Mutating a nanobody against a DUF1905 domain-containing protein

The target is a DUF1905 domain-containing protein from the Microgenomates group.

Target sequence: MQKTFTFSEQIFIYPGKAAWHFVTVPTKIASEIDYYFEHAKRGWGSLRVSVLVGRTTWETSIFPNKKTKTYLLPLKAAVRTTENLVAGENCTIALTLADN

Starting nanobody, numbered sequentially along the chain: QVQLVESGGSLVQPGGSLRLSCAASGRSFSTLDMGWFRQAPGKEREFVAAISSDGGDTNYADSAKGRFTLSRDNTKNTVYLQMNSLKPDDTAVYYCAAREAADEDGDFIIKYYWGQGTQVTVSS

This is the structural model for those sequences.
Amino acid sequence: MQKTFTFSEQIFIYPGKAAWHFVTVPTKIASEIDYYFEHAKRGWGSLRVSVLVGRTTWETSIFPNKKTKTYLLPLKAAVRTTENLVAGENCTIALTLADN
Amino acid sequence: QVQLVESGGSLVQPGGSLRLSCAASGRSFSTLDMGWFRQAPGKEREFVAAISSDGGDTNYADSAKGRFTLSRDNTKNTVYLQMNSLKPDDTAVYYCAAREAADEDGDFIIKYYWGQGTQVTVSS
């Protein structure tokens, strides 16, 4: 099964690492991801995703934040340059997960 | 880079106990999340247990809960898996694993490290 989740969240820089940019997968979407894809989690709880931002698609992983019950999605420098993504601004994201 | 060396794998009887160790060599042991995976013959490698770099968050597979305890000693750069009430189904090669957040030219990445494995056999 393949599912796409769309959301818009603020880009932030990880504290203490000025180059690391993320968006948070909001709690409601994170709960849906857990419901449908628990069996697809890698041993550390991460999930492989295909990400669409603007016109750019790439493959990466999302990483759980157990305290907030969310996921973190890293935003690569090359993608940020191509799509003019800047920390502090909102970014509209389509995440696609597939069931193997 | 990080190298992981497991030890303590042995033949034990059902109901017995065994303690696995994994010594990490390299930098920044205190920044590594550490864990154990296992692989039985003909099966895929499966998660057993993990402990966060600060020791404050541990996670166990359902098959390990209540029987296995994972701990870390940052002064010895070592993690331990205490396995109690062992069952024949626990027979596998046990792999130490580590991961760390790393920087690749300003980008966030995760690096993964694997040991060579230690054999655990539970048989009467």
């Amino acid at each position: 099964m393949q599912k796409t989740f769309t959301f818009s969240e603020q880009i932030f820089i990880y504290p203490g690492k000025a180059a690391w940019h993320f968006v948070t997968v909001p709690t409601k979407i994170a709960s849906e991801i857990d419901y449908y894809f628990e069996h697809a989690k890698r041993g550390w709880g991460s999930l492989r995703v295909s990400v669409l931002v603007g016109r750019t698609t790439w493959e990466t992983s999302i990483f759980p934040n157990k305290k907030t019950k969310t996921y973190l999605l890293p935003l690569k420098a090359a993608v940020r340059t191509t799509e003019n993504l800047v920390a502090g601004e909102n970014c509209t994201i389509a995440l696609t997960l597939a069931d193997n | 880079q990080v190298q992981l060396v497991e030890s303590g794998g042995s033949l034990v009887q059902p109901g017995g106990s065994l303690r696995l160790s994994c010594a990490a060599s390299g930098r920044s042991f205190s920044t590594l999340d550490m864990g154990w995976f296992r692989q039985a013959p003909g099966k895929e490698r499966e998660f057993v247990a993990a402990i966060s770099s600060d020791g404050g968050d541990t996670n166990y597979a359902d098959s390990a809960k209540g029987r296995f305890t994972l701990s870390r000693d940052n002064t010895k750069n070592t993690v331990y898996l205490q396995m109690n009430s062992l069952k024949p189904d626990d027979t596998a090669v046990y792999y130490c694993a580590a991961r760390e957040a790393a920087d690749e030219d300003g980008d966030f990445i995760i690096k993964y490290y694997w040991g060579q494995g230690t054999q655990v056999t539970v048989s009467s």

All structures and binding changes here come from computed predictions, and none has been measured.

1. Once A102P is introduced, the binder is predicted to hold the target much more loosely. The original alanine in CDR3 only grazes target W20, and the proline variant cannot be placed reliably on the target. With so little direct contact to lose, a plausible explanation is that proline, which restricts the backbone and lacks an amide hydrogen, disturbs the loop. The starting design remains the parent sequence.

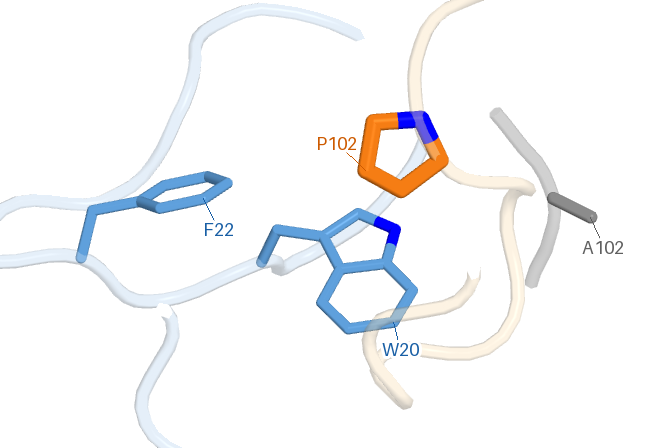
A102P near target W20 and F22, with the old side chain in gray, the new one in orange and target residues in blue, as in all the close-ups. Only one of the repeated predictions is pictured each time, with dashes for its possible hydrogen bonds; some don't hold up in repeat predictions, and the text doesn't count them.

2. The D107Y variant's predicted binding falls far short of the parent sequence's. In CDR3, D107 rests against target K76 and hydrogen bonds to the backbone of target A77, while the tyrosine variant has no dependable binding pose. A small, negative side chain likely suits this spot beside a lysine better than a large neutral ring does. D107 stays.

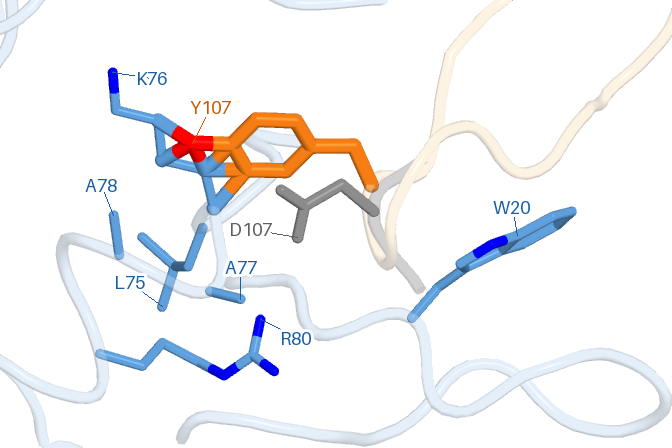
D107Y with target K76, A77, R80 and W20.

3. With D103R in place, predicted binding drops sharply. The CDR3 aspartate both leans on target W20 and hydrogen bonds to it, and with arginine the modelled complex becomes uncertain. The mutation reverses the charge and adds considerable length, either of which could upset that arrangement, so it is discarded.

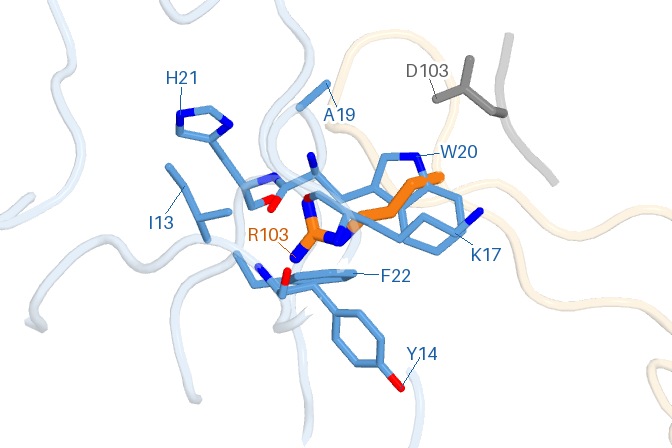
D103R laid onto the parent's pose, with target Y14, K17, W20 and F22 among the residues drawn.

4. The binder bearing G35T+A102Y is predicted to stick to the target far worse than the parent sequence. G35 in CDR1 just brushes target W44, and A102 does the same at target W20. Both small residues grow, so crowding is conceivable, but there is no trustworthy pose to inspect and the blame cannot be divided. Neither mutation is kept.

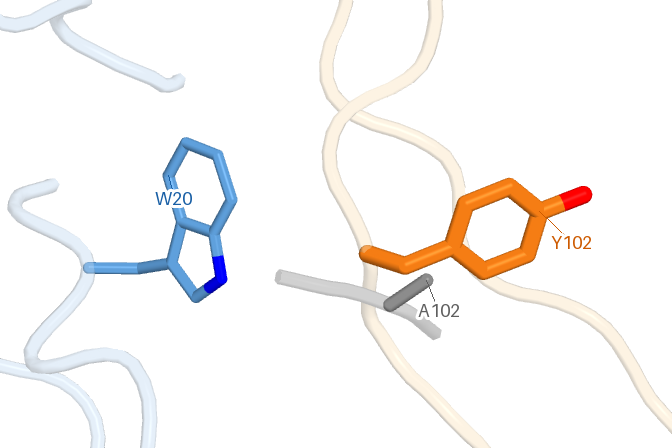
A102Y beside target W20.

5. If the binder is given N59R, it will likely bind the target better. The CDR2 asparagine makes only glancing contact with target K66. Arginine hydrogen bonds to the backbone of target G43 and lies against target G45, on either side of W44. Glycines leave the backbone accessible, which probably suits a long side chain with hydrogen bond donors at its tip. This candidate becomes the parent sequence.

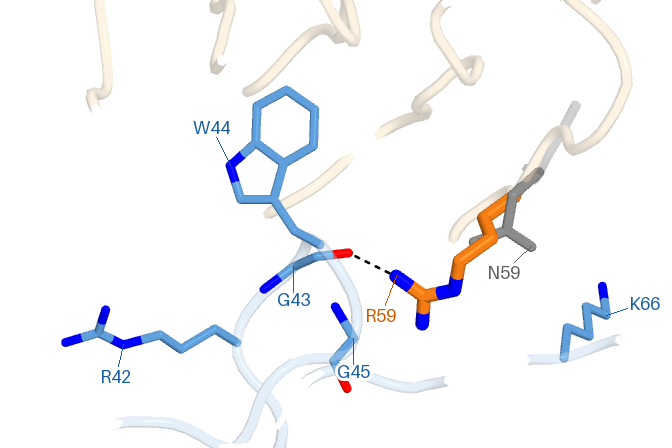
N59R with target R42, G43, W44, G45 and K66.

6. Once F108L is introduced, the binder is predicted to grip the target more loosely. F108 in CDR3 sits against a hydrophobic cluster made of target W20, F22, F63 and P74. Leucine keeps W20 and F22 but loses F63 and P74. Being hydrophobic seems insufficient here, as the smaller side chain covers less of the patch than the flat ring. F108 is retained.

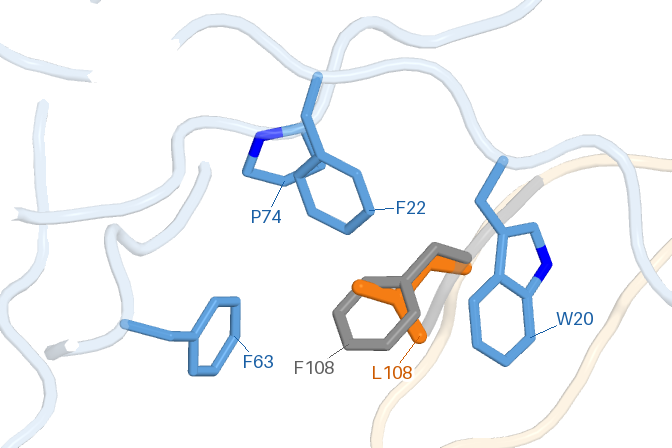
F108L among target W20, F22, F63 and P74.

7. The R59N+F108P variant's computed binding is far below that of the parent sequence, and its position on the target is unresolved. It gives up the arginine that reaches target G43 and G45 along with the ring that fills the hydrophobic cluster. Since the starting design already has N59, this candidate is also simply that design with F108P, which points to the proline as the cause of the lost pose. The parent sequence is unchanged.

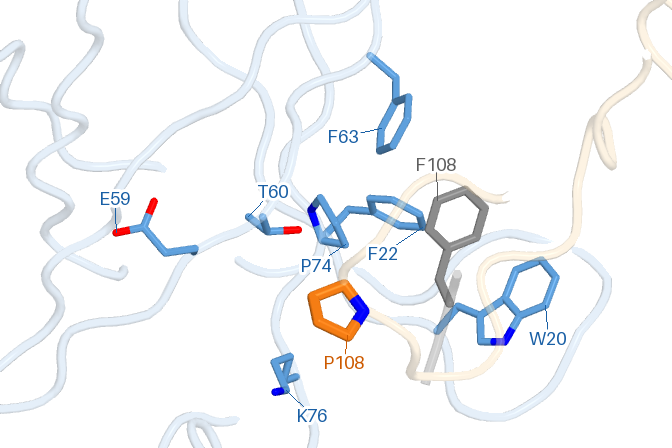
F108P laid onto the parent's pose, with target W20, F22, F63 and P74 among the residues drawn.

8. With F108N in place, predicted binding falls steeply. The phenylalanine's contacts with target W20, F22, F63 and P74 give way to a complex that cannot be modelled with confidence. Asparagine is both smaller and polar, a poor match for aromatic neighbors, which may be why it fares worse than leucine. It is dropped.

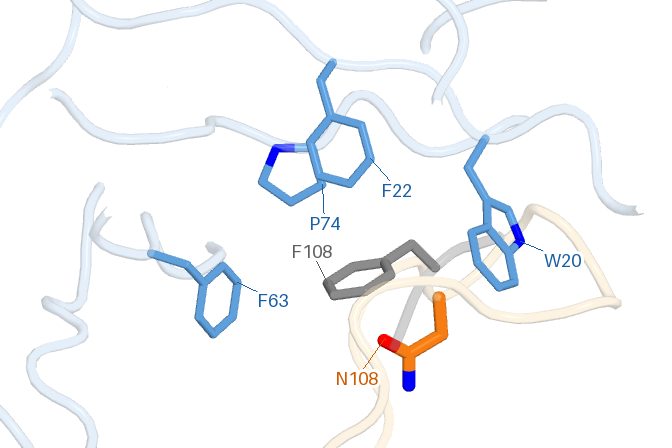
F108N with target W20, F22, F63 and P74.

9. The binder bearing D103V+G106F is expected to stick much less well than the parent sequence. Valine cannot supply the side-chain hydrogen bonding that aspartate offers target W20. Phenylalanine adds bulk and limits backbone freedom at a CDR3 glycine that only skims target A19 and W20. No reliable pose emerges, and either mutation could be responsible, so both are set aside.

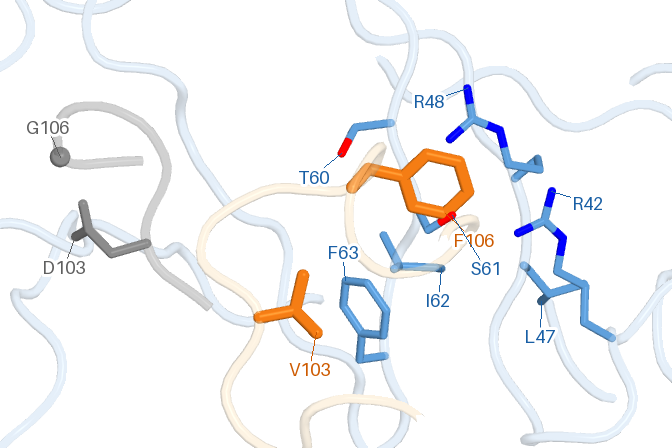
D103V+G106F laid onto the parent's pose, with target R42, L47, R48 and F63 among the residues drawn.

10. If the binder is given M34A, it will likely bind about as well as before. Methionine and alanine at this CDR1 position both make only marginal contact with target W44, so the side chain appears to contribute little to the interface. The parent sequence keeps M34.

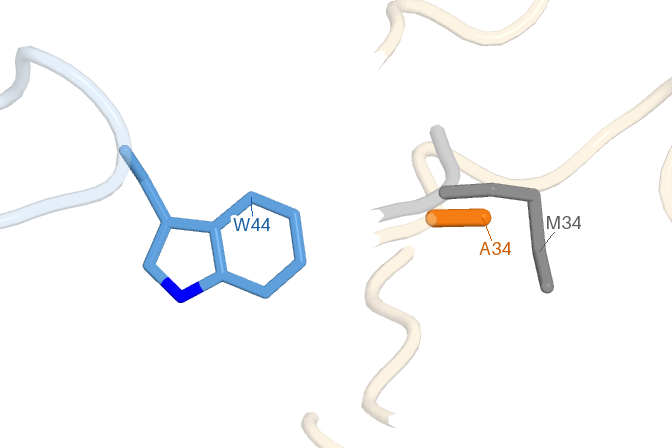
M34A near target W44.

11. Once A98T is introduced, the binder is predicted to hold the target more tightly. Like the alanine, the threonine at the base of CDR3 hardly touches target W44, and the differences appear elsewhere. The backbone of binder M34 gains a hydrogen bond to W44, binder D107 forms a salt bridge with target K76, and binder A97 loses its contact with W44. The benefit is probably indirect, perhaps through a small shift in how the loops sit. A98T joins N59R in the parent sequence.

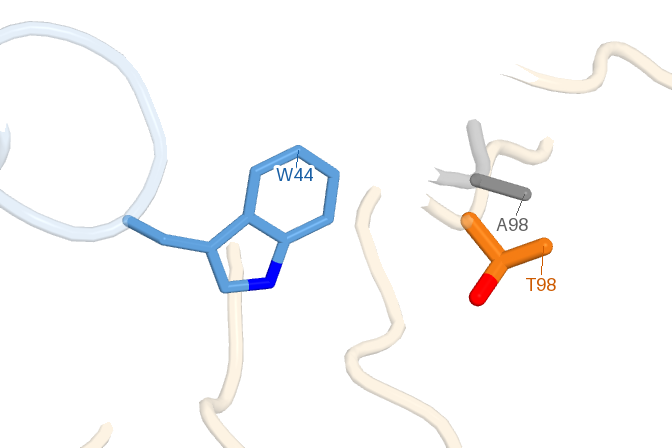
A98T near target W44.

12. The D33W+G106Y variant's predicted binding trails the parent sequence's by a wide margin. D33 in CDR1 lies against target W44, while G106 has only a light touch on target W20. Putting large rings beside both tryptophans yields no credible pose. Lack of room is a reasonable guess, but this candidate, like the one with G106F, does not isolate position 106. Neither mutation carries forward.

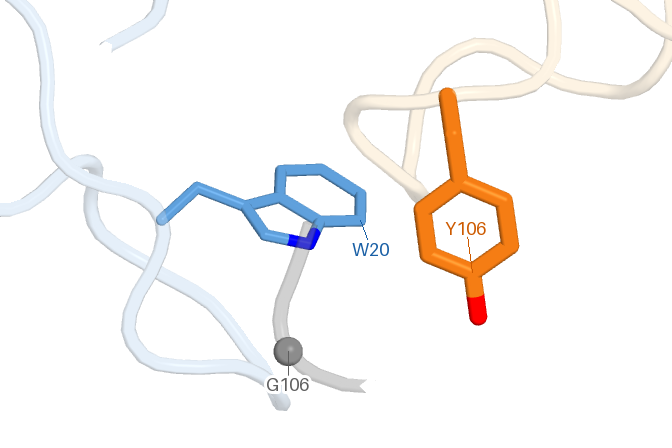
G106Y laid onto the parent's pose, beside target W20.

13. With F108L in place, this time alongside T98, predicted binding falls. Leucine now reaches target W20, F22 and F63 but still misses P74, and the salt bridge from binder D107 to target K76 disappears. The same result in both backgrounds supports the idea that this patch needs the fuller coverage of the ring, and F108 stays.

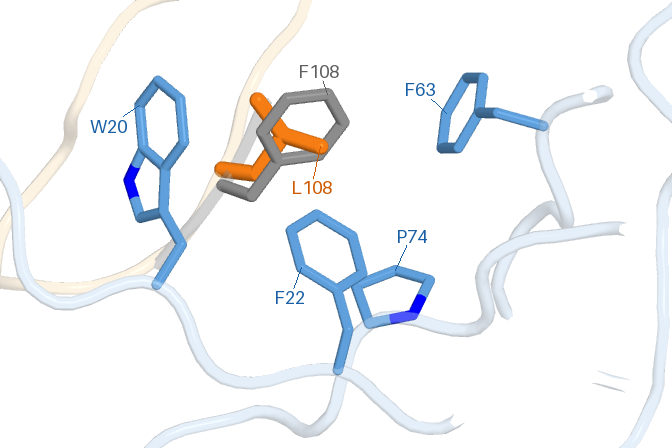
F108L in the T98 background, with target W20, F22, F63 and P74.

14. The binder bearing A50Y is predicted to stick less well than the parent sequence. Alanine and tyrosine at this CDR2 position both press against target W44. With tyrosine, though, the backbone of binder M34 loses its hydrogen bond to W44, and binder R59 comes away from target G45. The larger side chain seems to nudge the target loop out of its seat, so A50 is kept.

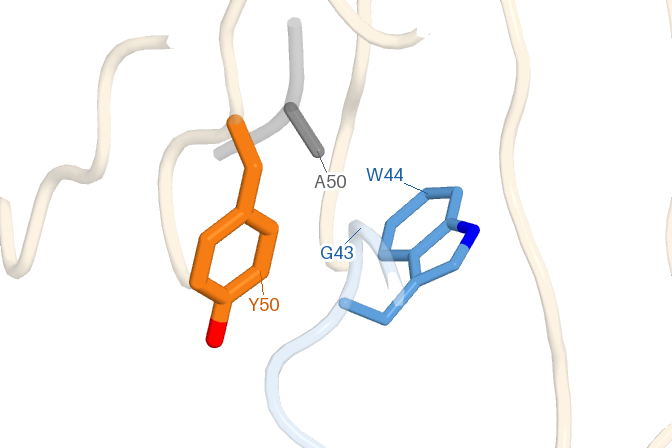
A50Y with target G43 and W44.

15. If the binder is given D103G, it will likely bind the target worse. In the current parent, D103 rests on target A18 and W20 and hydrogen bonds to W20. Glycine loses the close packing but makes a backbone hydrogen bond to W20. The binder's backbone also gains hydrogen bonds from G106 to the target's A18 backbone and to its R80, and from D107 to target W20, while the D107 salt bridge with target K76 is lost. The new bonds apparently do not repay the losses, and D103 remains.

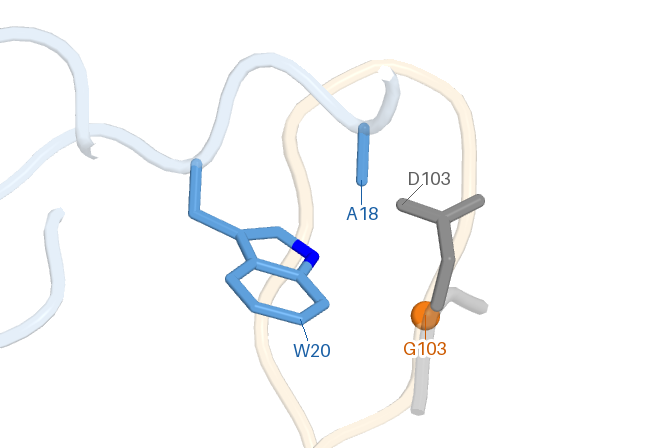
D103G with target A18 and W20.

16. Once I51M+G56R is introduced, the binder is predicted to bind more tightly. In CDR2, I51 only brushes target W44, whereas M51 hydrogen bonds to it through the backbone. Position 56 has no consistent target contact as either glycine or arginine. The new bond may reflect a subtle adjustment of CDR2, but either mutation could produce that, so the credit belongs to the pair. Both enter the parent sequence.

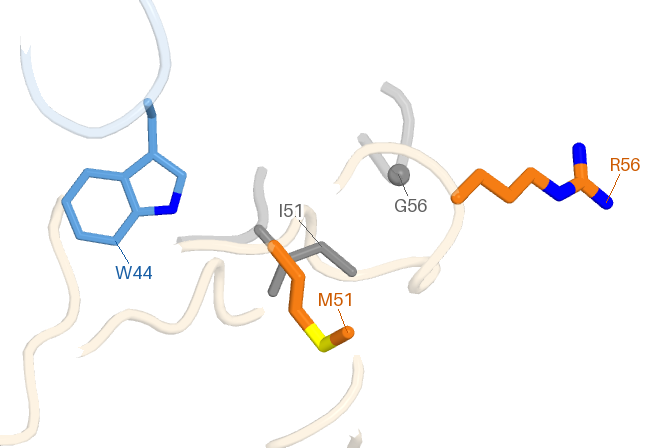
I51M+G56R with target W44.

17. The A101V+D103G variant's predicted binding is far weaker than the parent sequence's. Valine maintains the contact that A101 in CDR3 has with target W20, but G103 scarcely touches target A18 or W20 and lacks the aspartate's hydrogen bond. Binder R59 gains a hydrogen bond to the backbone of target R42, and the G106 backbone again bonds to target A18 and R80. Valine may add to the cost already seen for D103G, though the parent has also changed since then. The pair is rejected.

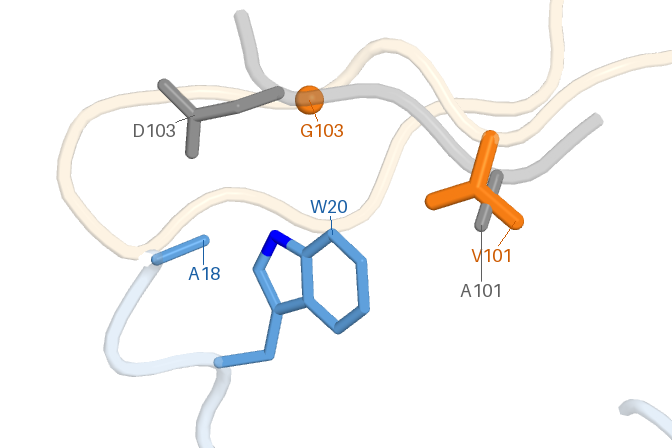
A101V+D103G with target A18 and W20.

18. With T98A+R99K in place, predicted binding drops a long way. Position 98 still only grazes target W44, and lysine lies against W44 as R99 does. Elsewhere, the M51 backbone loses its hydrogen bond to W44, and binder R59 leaves target G45 and sits near the similarly positive target K66. Undoing A98T probably contributes, and lysine lacks arginine's flat group for stacking on a ring, but the effects cannot be separated. The parent sequence stands.

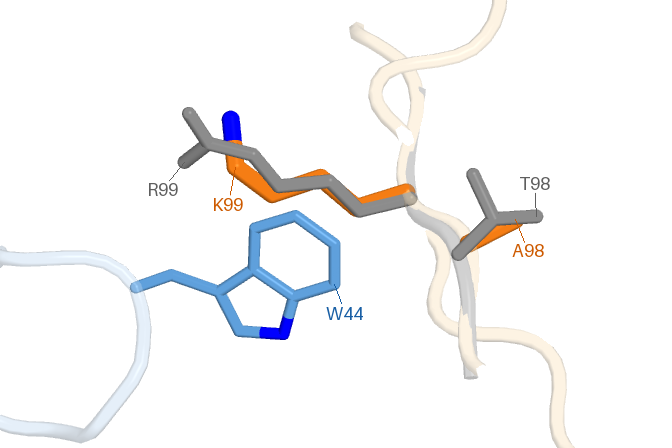
T98A+R99K with target W44.

The best design overall is candidate 16, carrying I51M+G56R+N59R+A98T. It has a confidently modelled interface and is predicted to bind far better than the starting nanobody.

Final sequence: QVQLVESGGSLVQPGGSLRLSCAASGRSFSTLDMGWFRQAPGKEREFVAAMSSDGRDTRYADSAKGRFTLSRDNTKNTVYLQMNSLKPDDTAVYYCATREAADEDGDFIIKYYWGQGTQVTVSS

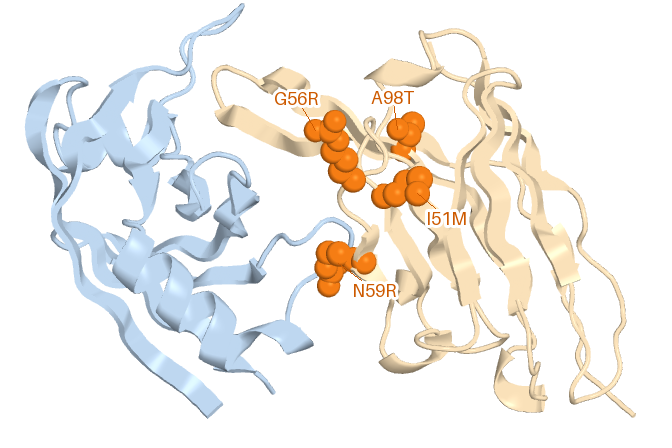
The whole final complex, with the target in pale blue, the binder in pale orange and the side chains that differ from the start as orange spheres.

The predictions favor a binder that engages two aromatic sites on this target. At the patch formed by target W20, F22, F63 and P74, they prefer phenylalanine at binder position 108 over leucine, and strongly over asparagine or proline. Binder A101 and I110 add hydrophobic contact nearby. Aspartate is favored at 103, for packing and hydrogen bonding with target W20, and at 107, for pairing with target K76 and the A77 backbone.

The other site is target W44 and its flanking glycines, surrounded by binder D33, F37, F47, A50, R99 and Y112. Here the predictions favor a small side chain at 50 and an arginine at 59 that reaches the target backbone. T98 and the M51+R56 pair also help, apparently by letting the binder's backbone hydrogen bond to W44. At the margins, binder D57 contacts target K66 and binder D62 hydrogen bonds to target H39, though neither is tested by mutation.

The predictions argue against proline at 102, against the replacements tried for either CDR3 aspartate, and against tyrosine at 50. Large rings at 33, 102 and 106 also look risky, although each appears only in a double mutant.